# Designing an antibody Fv against spore protein SP21

The target is bacterial spore protein SP21: MRYRRLTYTYTVTTSLPPWETFARPSVPPTHAWRPDADVFETREAYTVIVDLAGVTEDEVELLLYPNALVVQGARRPPRQEADGVYHVAGIRYGPFRLEVGFASAVVAERVTAHLERGMLRIELPKVGGAR

The starting Fv has a heavy chain (HC) and a light chain (LC): VH: QVQLQQSDAELVKPGASVKISCKASGYQFFISLEHWVKQKPEQGLEWIGYIKINTGKTKYNEKFKGKATLTADKSSSTAYMQLNSLTSEDSAVYFCKMLFLPYWGQGTTLTVSS VL: DIVMTQSQKFMSTSLGNRVSVTCKASQNVDYYLAWFQQKPGQSPKTLIYSASFRASGVPDRFTGSGSGTDFTLTINNVQSEDLAEYFCQQTYSYPYTFGGGTKLEIK

This is the structural model for those sequences.
């Protein structure tokens, strides 16, 4: 499975004041949202970079298959005062899931993952890659 | 498919220590937090803590600090829980599990008997 | 610690009925709530996570709802294999705490 780019556009209409047009639901959607991600490939390895801003290491789990990677977890919304109102609520919160397929098999015991400043970076050496 | 395989049931004497293992197996290994849970008959479930297999980072429920020690062997994708200074209150079934992925170990029964 | 309360320890129903298992948190946990099913002699099985997201392989007749402090697991069209104990767990803050469980019996 090759990388698929998913583009999301958020539009605010001007027929109403922006804050009156939008409200954040108190209940998250029932479907997992899909994080944006880049997949980079060399002869030796894949690098997957997942945008998980606001997600901590305790909130994400990885499952690695020979030719696929699953990234799953949840992003917590900020706590807000009960008497407040959102004027714009465009950030996706709640459960997320990303599946990435690879043409070449990877060496699981050499895979590394690091979450820093909201970016999950995963290095996946290929079977038969350089030593 | 992924499996979390735990070590066999243990019968031990008070004051001893025990080390319970949880090995991830299947088509691939995983990089995740392994959570540990205690279940006593009629008392339900208690969260003990977690360990991140790839770094050894741990978090404990304060109730279990000093009782439980979590370690990991990254090369074998195995997490371990050592329980120290055992008493009859430690007799329970212990599970390892993942948080977001739906995998639980089969449980390890610990019986502490004089 | 956040106390999770399942006020009904036992529930009884008939095949085909709808049942609702409730879980109340002592403070706000947003939607960080999981539901588990444990059949006699077995390890728990994840049914629902994040309050309403059904785990892979779980039948559509299981639905989770609620947020904040009040949560419900609804089982539609109860089947004989649904004989089990049902637990909630909050995953909002450490320590992650469980409800006391609700045993479902089928007449």
């Amino acid at each position: 499975m090759r990388y698929r780019r998913l583009t999301y556009t958020y539009t605010v209409t001007t027929s109403l004041p922006p804050w009156e047009t939008f409200a954040r639901p108190s209940v998250p959607p029932t479907h997992a949202w899909r994080p944006d991600a880049d997949v980079f490939e060399t002869r030796e390895a894949y690098t997957v970079i997942v945008d998980l801003a606001g997600v901590t290491e305790d909130e994400v789990e990885l499952l690695l298959y020979p030719n696929a990677l699953v990234v799953q977890g949840a992003r917590r919304p900020p706590r807000q005062e009960a008497d407040g109102v959102y004027h714009v609520a465009g950030i996706r919160y709640g459960p997320f899931r990303l599946e990435v397929g690879f043409a070449s098999a990877v060496v699981a015991e050499r895979v590394t993952a690091h979450l820093e400043r909201g970016m999950l970076r995963i290095e996946l050496p290929k079977v038969g890659g350089a030593r | 498919q992924v499996q979390l395989q735990q070590s066999d049931a243990e019968l031990v004497k008070p004051g001893a220590s025990v080390k319970i293992s949880c090995k991830a197996s299947g088509y691939q290994f995983f990089i995740s937090l392994e959570h540990w849970v205690k279940q006593k008959p009629e008392q339900g479930l208690e969260w003990i803590g977690y360990i991140k297999i790839n770094t050894g980072k741990t978090k404990y429920n304060e109730k279990f600090k000093g009782k439980a020690t979590l370690t990991a062997d990254k090369s074998s994708s195995t997490a371990y829980m050592q329980l120290n200074s055992l008493t009859s209150e430690d007799s329970a079934v212990y599970f390892c599990k993942m948080l977001f992925l739906p995998y639980w170990g089969q449980g390890t029964t610990l019986t502490v008997s004089s | 610690d956040i106390v999770m309360t399942q006020s009904q320890k036992f529930m009884s129903t008939s095949l085909g009925n709808r049942v609702s298992v409730t879980c109340k948190a002592s403070q706000n946990v947003d939607y960080y709530l999981a539901w588990f099913q444990q059949k006699p002699g077995q390890s728990p099985k994840t049914l629902i996570y994040s309050a309403s997201f059904r785990a892979s392989g779980v039948p559509d007749r299981f639905t989770g709802s609620g947020s904040g402090t009040d949560f419900t697991l609804t089982i539609n069209n109860v089947q004989s294999e649904d004989l089990a104990e049902y637990f909630c767990q909050q995953t909002y803050s450490y320590p992650y705490t469980f409800g006391g469980g609700t045993k479902l019996e089928i007449k």

The site includes an acidic stretch (E57, D58, E59, E61), a largely hydrophobic strand (L62 to Y65), a proline-rich loop around P28, and a basic loop carrying R76 and R79. Residues marked HC or LC are the binder's, and all others are the target's. Numbering is sequential along each chain.

All structures and binding effects described here are computed, not measured. Each mutant is built on the baseline, the best design so far, and compared with it.

## Around E61, P28 and E57

What follows from L to A at HC position 101 with Y to F at LC position 31?

The mutant outperforms the starting design in silico and becomes the baseline. HC A101 keeps the backbone hydrogen bond to E61 but gives up packing against Q72. LC F31 stays against P28 and, lacking a hydroxyl, loses the bond to G94. These losses do not explain the gain, though HC M98 newly reaches L63.

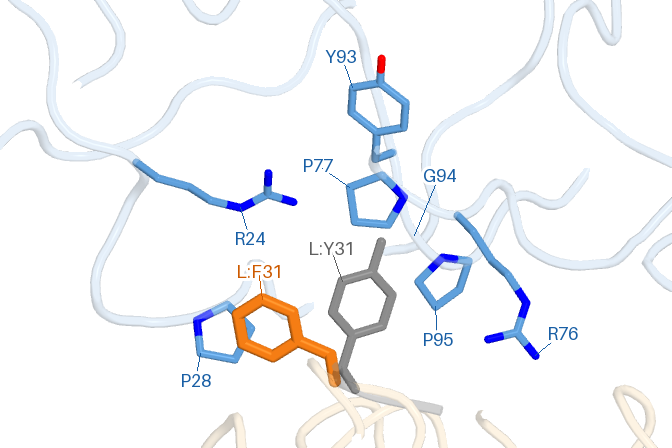
LC Y to F at position 31 near P28 and G94, with the old side chain gray, the new one orange and target residues blue. Throughout, dashed lines are the polar contacts of just the one model drawn; the text follows the consensus of the predictions, so the two can differ.

How does K to H at HC position 52 fare with S to A at LC position 52?

The predicted effect is positive, and both substitutions carry forward. HC H52 still lies against E57 and LC A52 against P28, while the old hydrogen bonds to the E57 and P29 backbones disappear. LC F31 gains contact with P29. Nonpolar packing may suit these prolines, but neither substitution is tested alone.

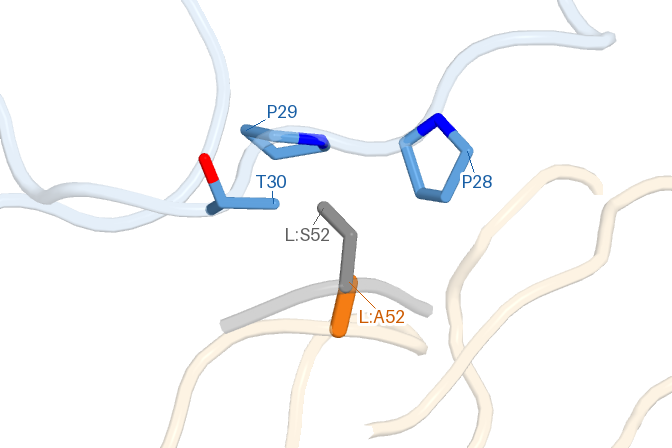
LC S to A at position 52, beside P28, P29 and T30.

## The acidic stretch and its neighbors

What about K to L at HC position 57 and F to M at HC position 100?

The calculation strongly disfavors this mutant, so the baseline stays. HC position 57 only grazes E57 with either side chain. HC F100 lies across E59, E61, Q72, G73 and A74, whereas methionine keeps only Q72 and G73 and loses the backbone bond to E61. A flat ring probably covers this surface better than a flexible chain.

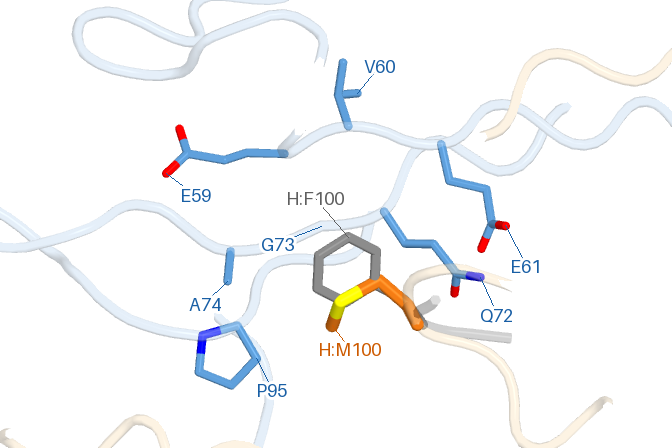
HC F to M at position 100, with E59 to E61 and Q72 to A74.

How do L to F at HC position 33 and T to V at HC position 55 compare?

The pair is inferior by the score and is dropped. HC F33 touches E57 as well as D58, HC V55 loses threonine's faint contact with E57, and HC F30 leaves L63. A bulky hydrophobic ring may be a poor neighbor for carboxylates that prefer water.

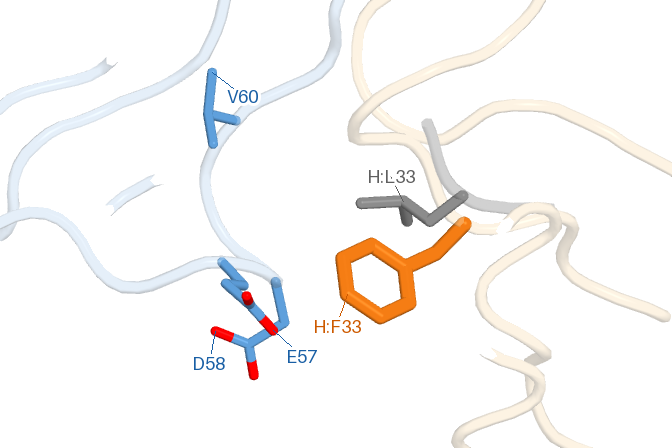
HC L to F at position 33, near E57, D58 and V60.

What happens with F to L at HC position 100 and Y to E at LC position 49?

This mutant underperforms in silico and is set aside. Of the ring's contacts, HC L100 retains only G73, and both it and HC A101 lose their backbone bonds to E61. LC E49 loses tyrosine's light touch on Q72, G73 and P95. Removing neighboring aromatic rings plausibly leaves this patch poorly covered.

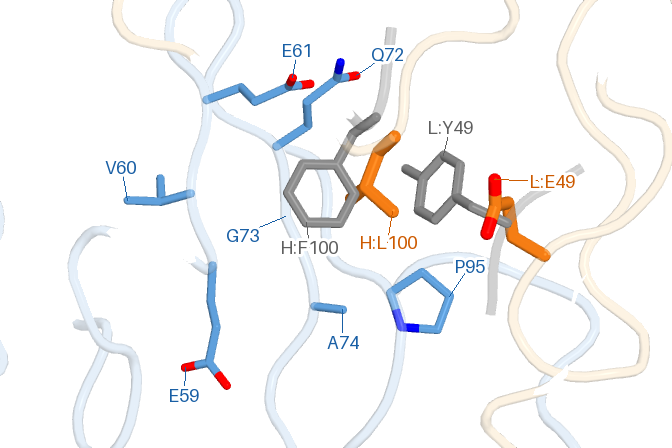
HC F to L at position 100 and LC Y to E at position 49, near E61, Q72, G73 and P95.

## The hydrophobic patch at L62

What comes of F to I at HC position 30, I to M at HC position 31, and F to V at LC position 53?

The combination is computed to be favorable and becomes the baseline. HC position 30 trades L63 for L62, L64 and V111, adding a backbone-to-backbone bond with L62. HC position 31 keeps its own such bond and shifts from V111 to L62, A113 and L120. LC V53 holds T30 and H31 but releases A32 and P95. Fuller hydrophobic packing along the strand is a likely explanation, although the three substitutions cannot be separated.

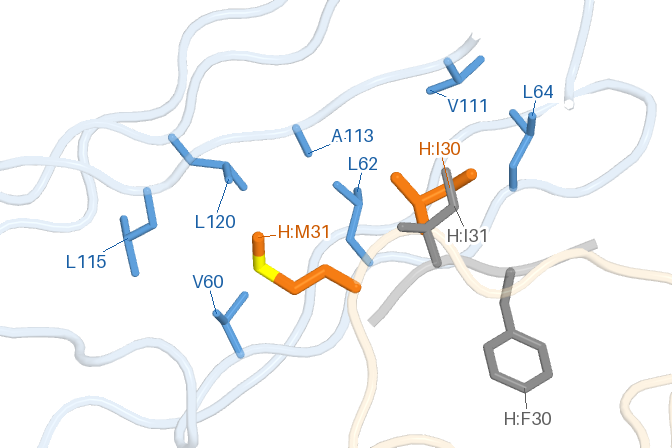
HC F to I at position 30 and I to M at position 31, among L62, L64, V111, A113 and L120.

## The flanking loops and the strand

How does the design respond to Y to I at LC position 32 and T to S at LC position 91?

The computed result is about level, and the baseline stands. Isoleucine packs against R76 as tyrosine does, and serine keeps the backbone bond to R76, which needs no particular side chain.

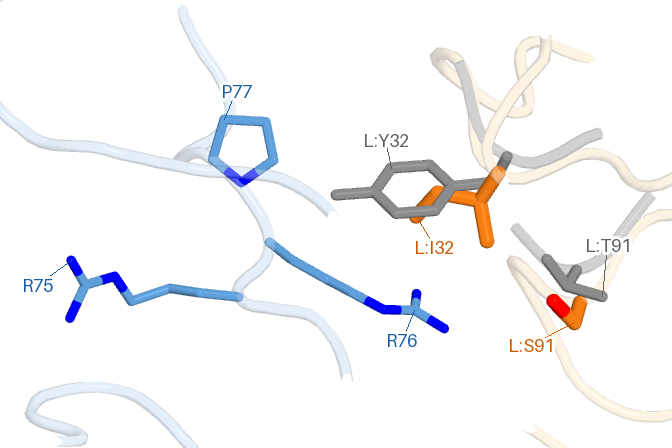
LC Y to I at position 32 and T to S at position 91, beside R75, R76 and P77.

What is the effect of M to Y at HC position 98 with A to L at LC position 52?

The predicted effect is negative, and neither is kept. HC Y98 retains E61 but loses methionine's contact with L63, while HC F100 slips off E59. LC L52 adds P29 to its contacts with P28 and T30. The rigid tyrosine may fit less well beside the strand, though the leucine could also contribute.

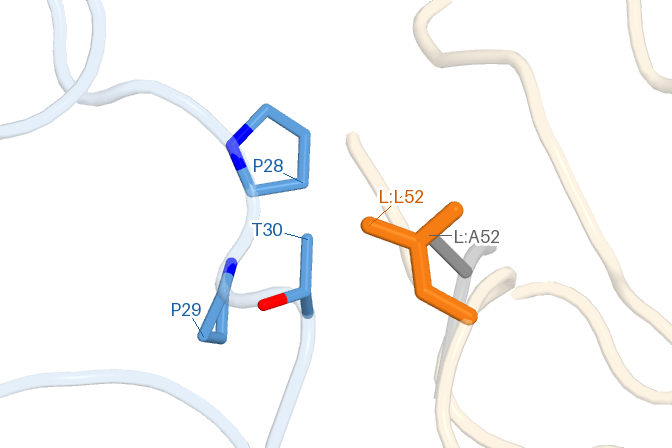
LC A to L at position 52, against P28, P29 and T30.

Where do M to L at HC position 31 and Y to D at LC position 92 lead?

The calculation finds little difference, leaving the baseline in place. HC L31 keeps L62 and A113 but no longer reaches L120. LC D92 forms salt bridges with R76 and R79, where tyrosine packed against and hydrogen-bonded to R79. LC D30 also pairs with R79, but LC F31 leaves S26, V27 and P28. The new charge pairing may merely offset lost packing.

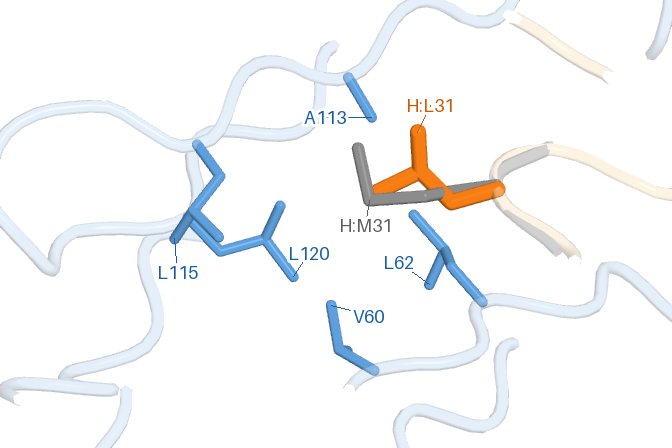
HC M to L at position 31, near L62, A113 and L120.

How do G to E at HC position 26 and Y to R at HC position 103 perform?

The mutant is far inferior by the score and is discarded. HC G26 brushes Y65 and P66, and HC Y103 hydrogen-bonds to Y65, but neither replacement makes steady contact. HC V2 also leaves Y65, and HC A101 loses its bond to E61. Charged side chains seem ill-suited to this uncharged end of the strand.

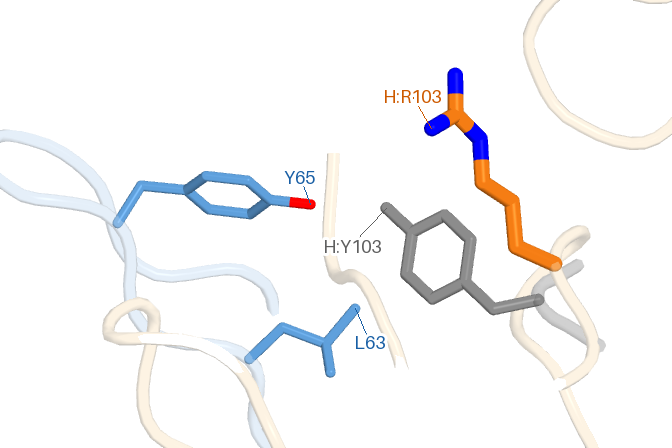
HC Y to R at position 103, near L63 and Y65.

What results from Q to T at HC position 28 and L to S at HC position 33?

The calculation favors the pair, which enters the baseline. HC T28 preserves the backbone bond with L64 and the contact with A108. HC S33 only skims D58, which leucine packed against. No added contact explains the gain, but threonine generally suits extended backbones, and serine may leave D58 better hydrated.

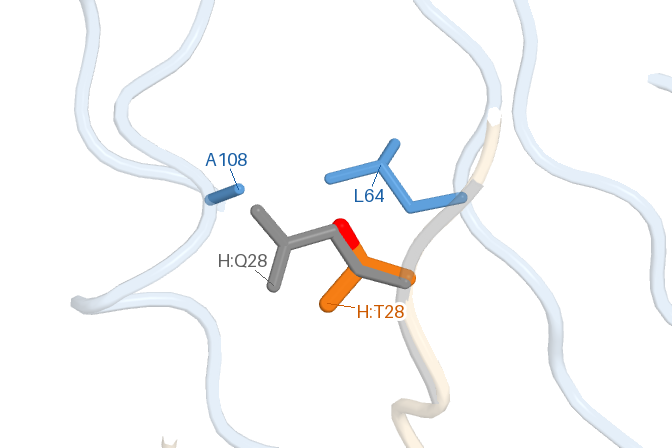
HC Q to T at position 28, beside L64 and A108.

## Around D58, E61 and R76

What about S to R at HC position 33 together with F to K at HC position 100?

This is computed to be highly unfavorable and is not adopted. HC R33 packs against D58, and HC K100 keeps E61, Q72 and G73, yet neither forms a salt bridge. The ring's contacts with E59 and V60 vanish, as does the backbone bond to E61. Nearby acids apparently do not make up for that lost fit.

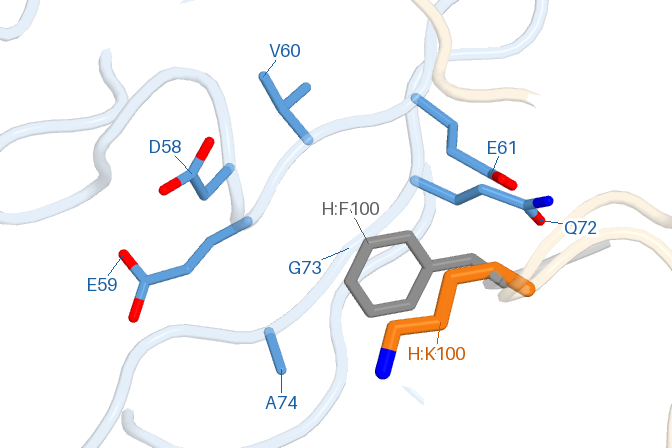
HC F to K at position 100, with D58 to E61, Q72 and G73.

What follows from S to A at HC position 32, Y to F at LC position 32, and T to G at LC position 91?

The effect is roughly neutral in silico, so the baseline remains. HC A32, like serine, hardly meets E61 and L63. LC F32 loses a hydrogen bond to the R76 backbone but keeps packing there and adds P77. Even glycine preserves the backbone bond from LC position 91 to R76.

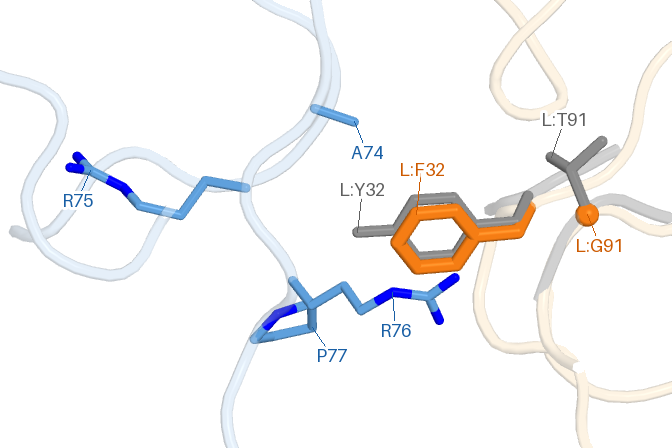
LC Y to F at position 32 and T to G at position 91, beside A74 to P77.

How does M to T at HC position 98 fare with T to S at LC position 91?

The mutant underperforms in silico and is not retained. HC T98 loses L63 and scarcely reaches E61, while LC S91 still bonds to R76. Since that serine also appears in a neutral mutant, losing methionine's reach is the likelier cause.

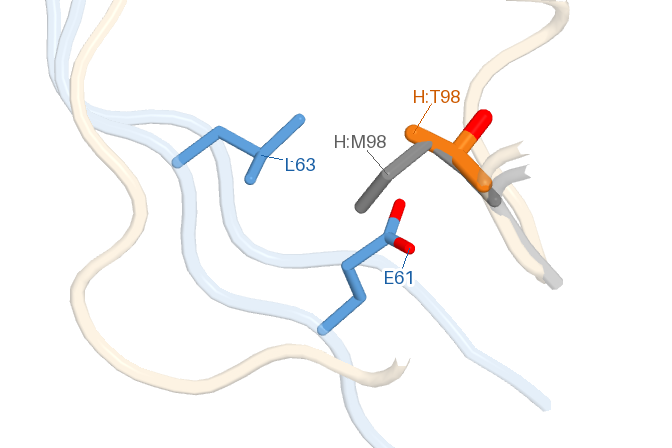
HC M to T at position 98, near E61 and L63.

## What SP21 wants from a binder

The best design carries HC T28, I30, M31, S33, H52 and A101 with LC F31, A52 and V53. It is far superior to the start by the score, and its interface is predicted with confidence.

Its sequence is: VH: QVQLQQSDAELVKPGASVKISCKASGYTFIMSSEHWVKQKPEQGLEWIGYIHINTGKTKYNEKFKGKATLTADKSSSTAYMQLNSLTSEDSAVYFCKMLFAPYWGQGTTLTVSS VL: DIVMTQSQKFMSTSLGNRVSVTCKASQNVDFYLAWFQQKPGQSPKTLIYSAAVRASGVPDRFTGSGSGTDFTLTINNVQSEDLAEYFCQQTYSYPYTFGGGTKLEIK

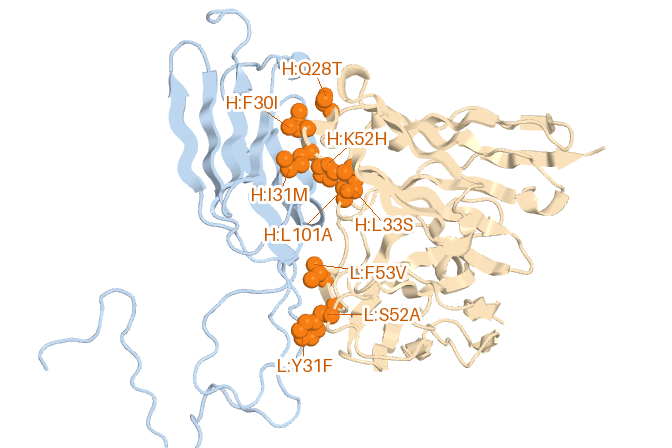
The final complex, with the target pale blue, the binder pale orange and side chains that differ from the start as orange spheres.

The predictions favor backbone pairing with L62 and L64 through HC positions 28, 30 and 31, with aliphatic side chains at 30 and 31 packing toward V111, A113 and L120. They also favor HC F100 spanning E59 to E61, Q72 and G73, HC M98 reaching L63, and backbone bonds from HC positions 99 to 101 to E61. HC Y103 bonding to Y65, a small residue at HC position 33 and modest nonpolar LC contacts around P28 complete the preferred pattern. LC positions 32, 91 and 92, facing R76, appear tolerant.

The calculations argue against replacing HC F100 or M98, putting bulk at HC position 33, and placing charges beside Y65. Because every mutant combines substitutions, these position-by-position preferences remain inferences.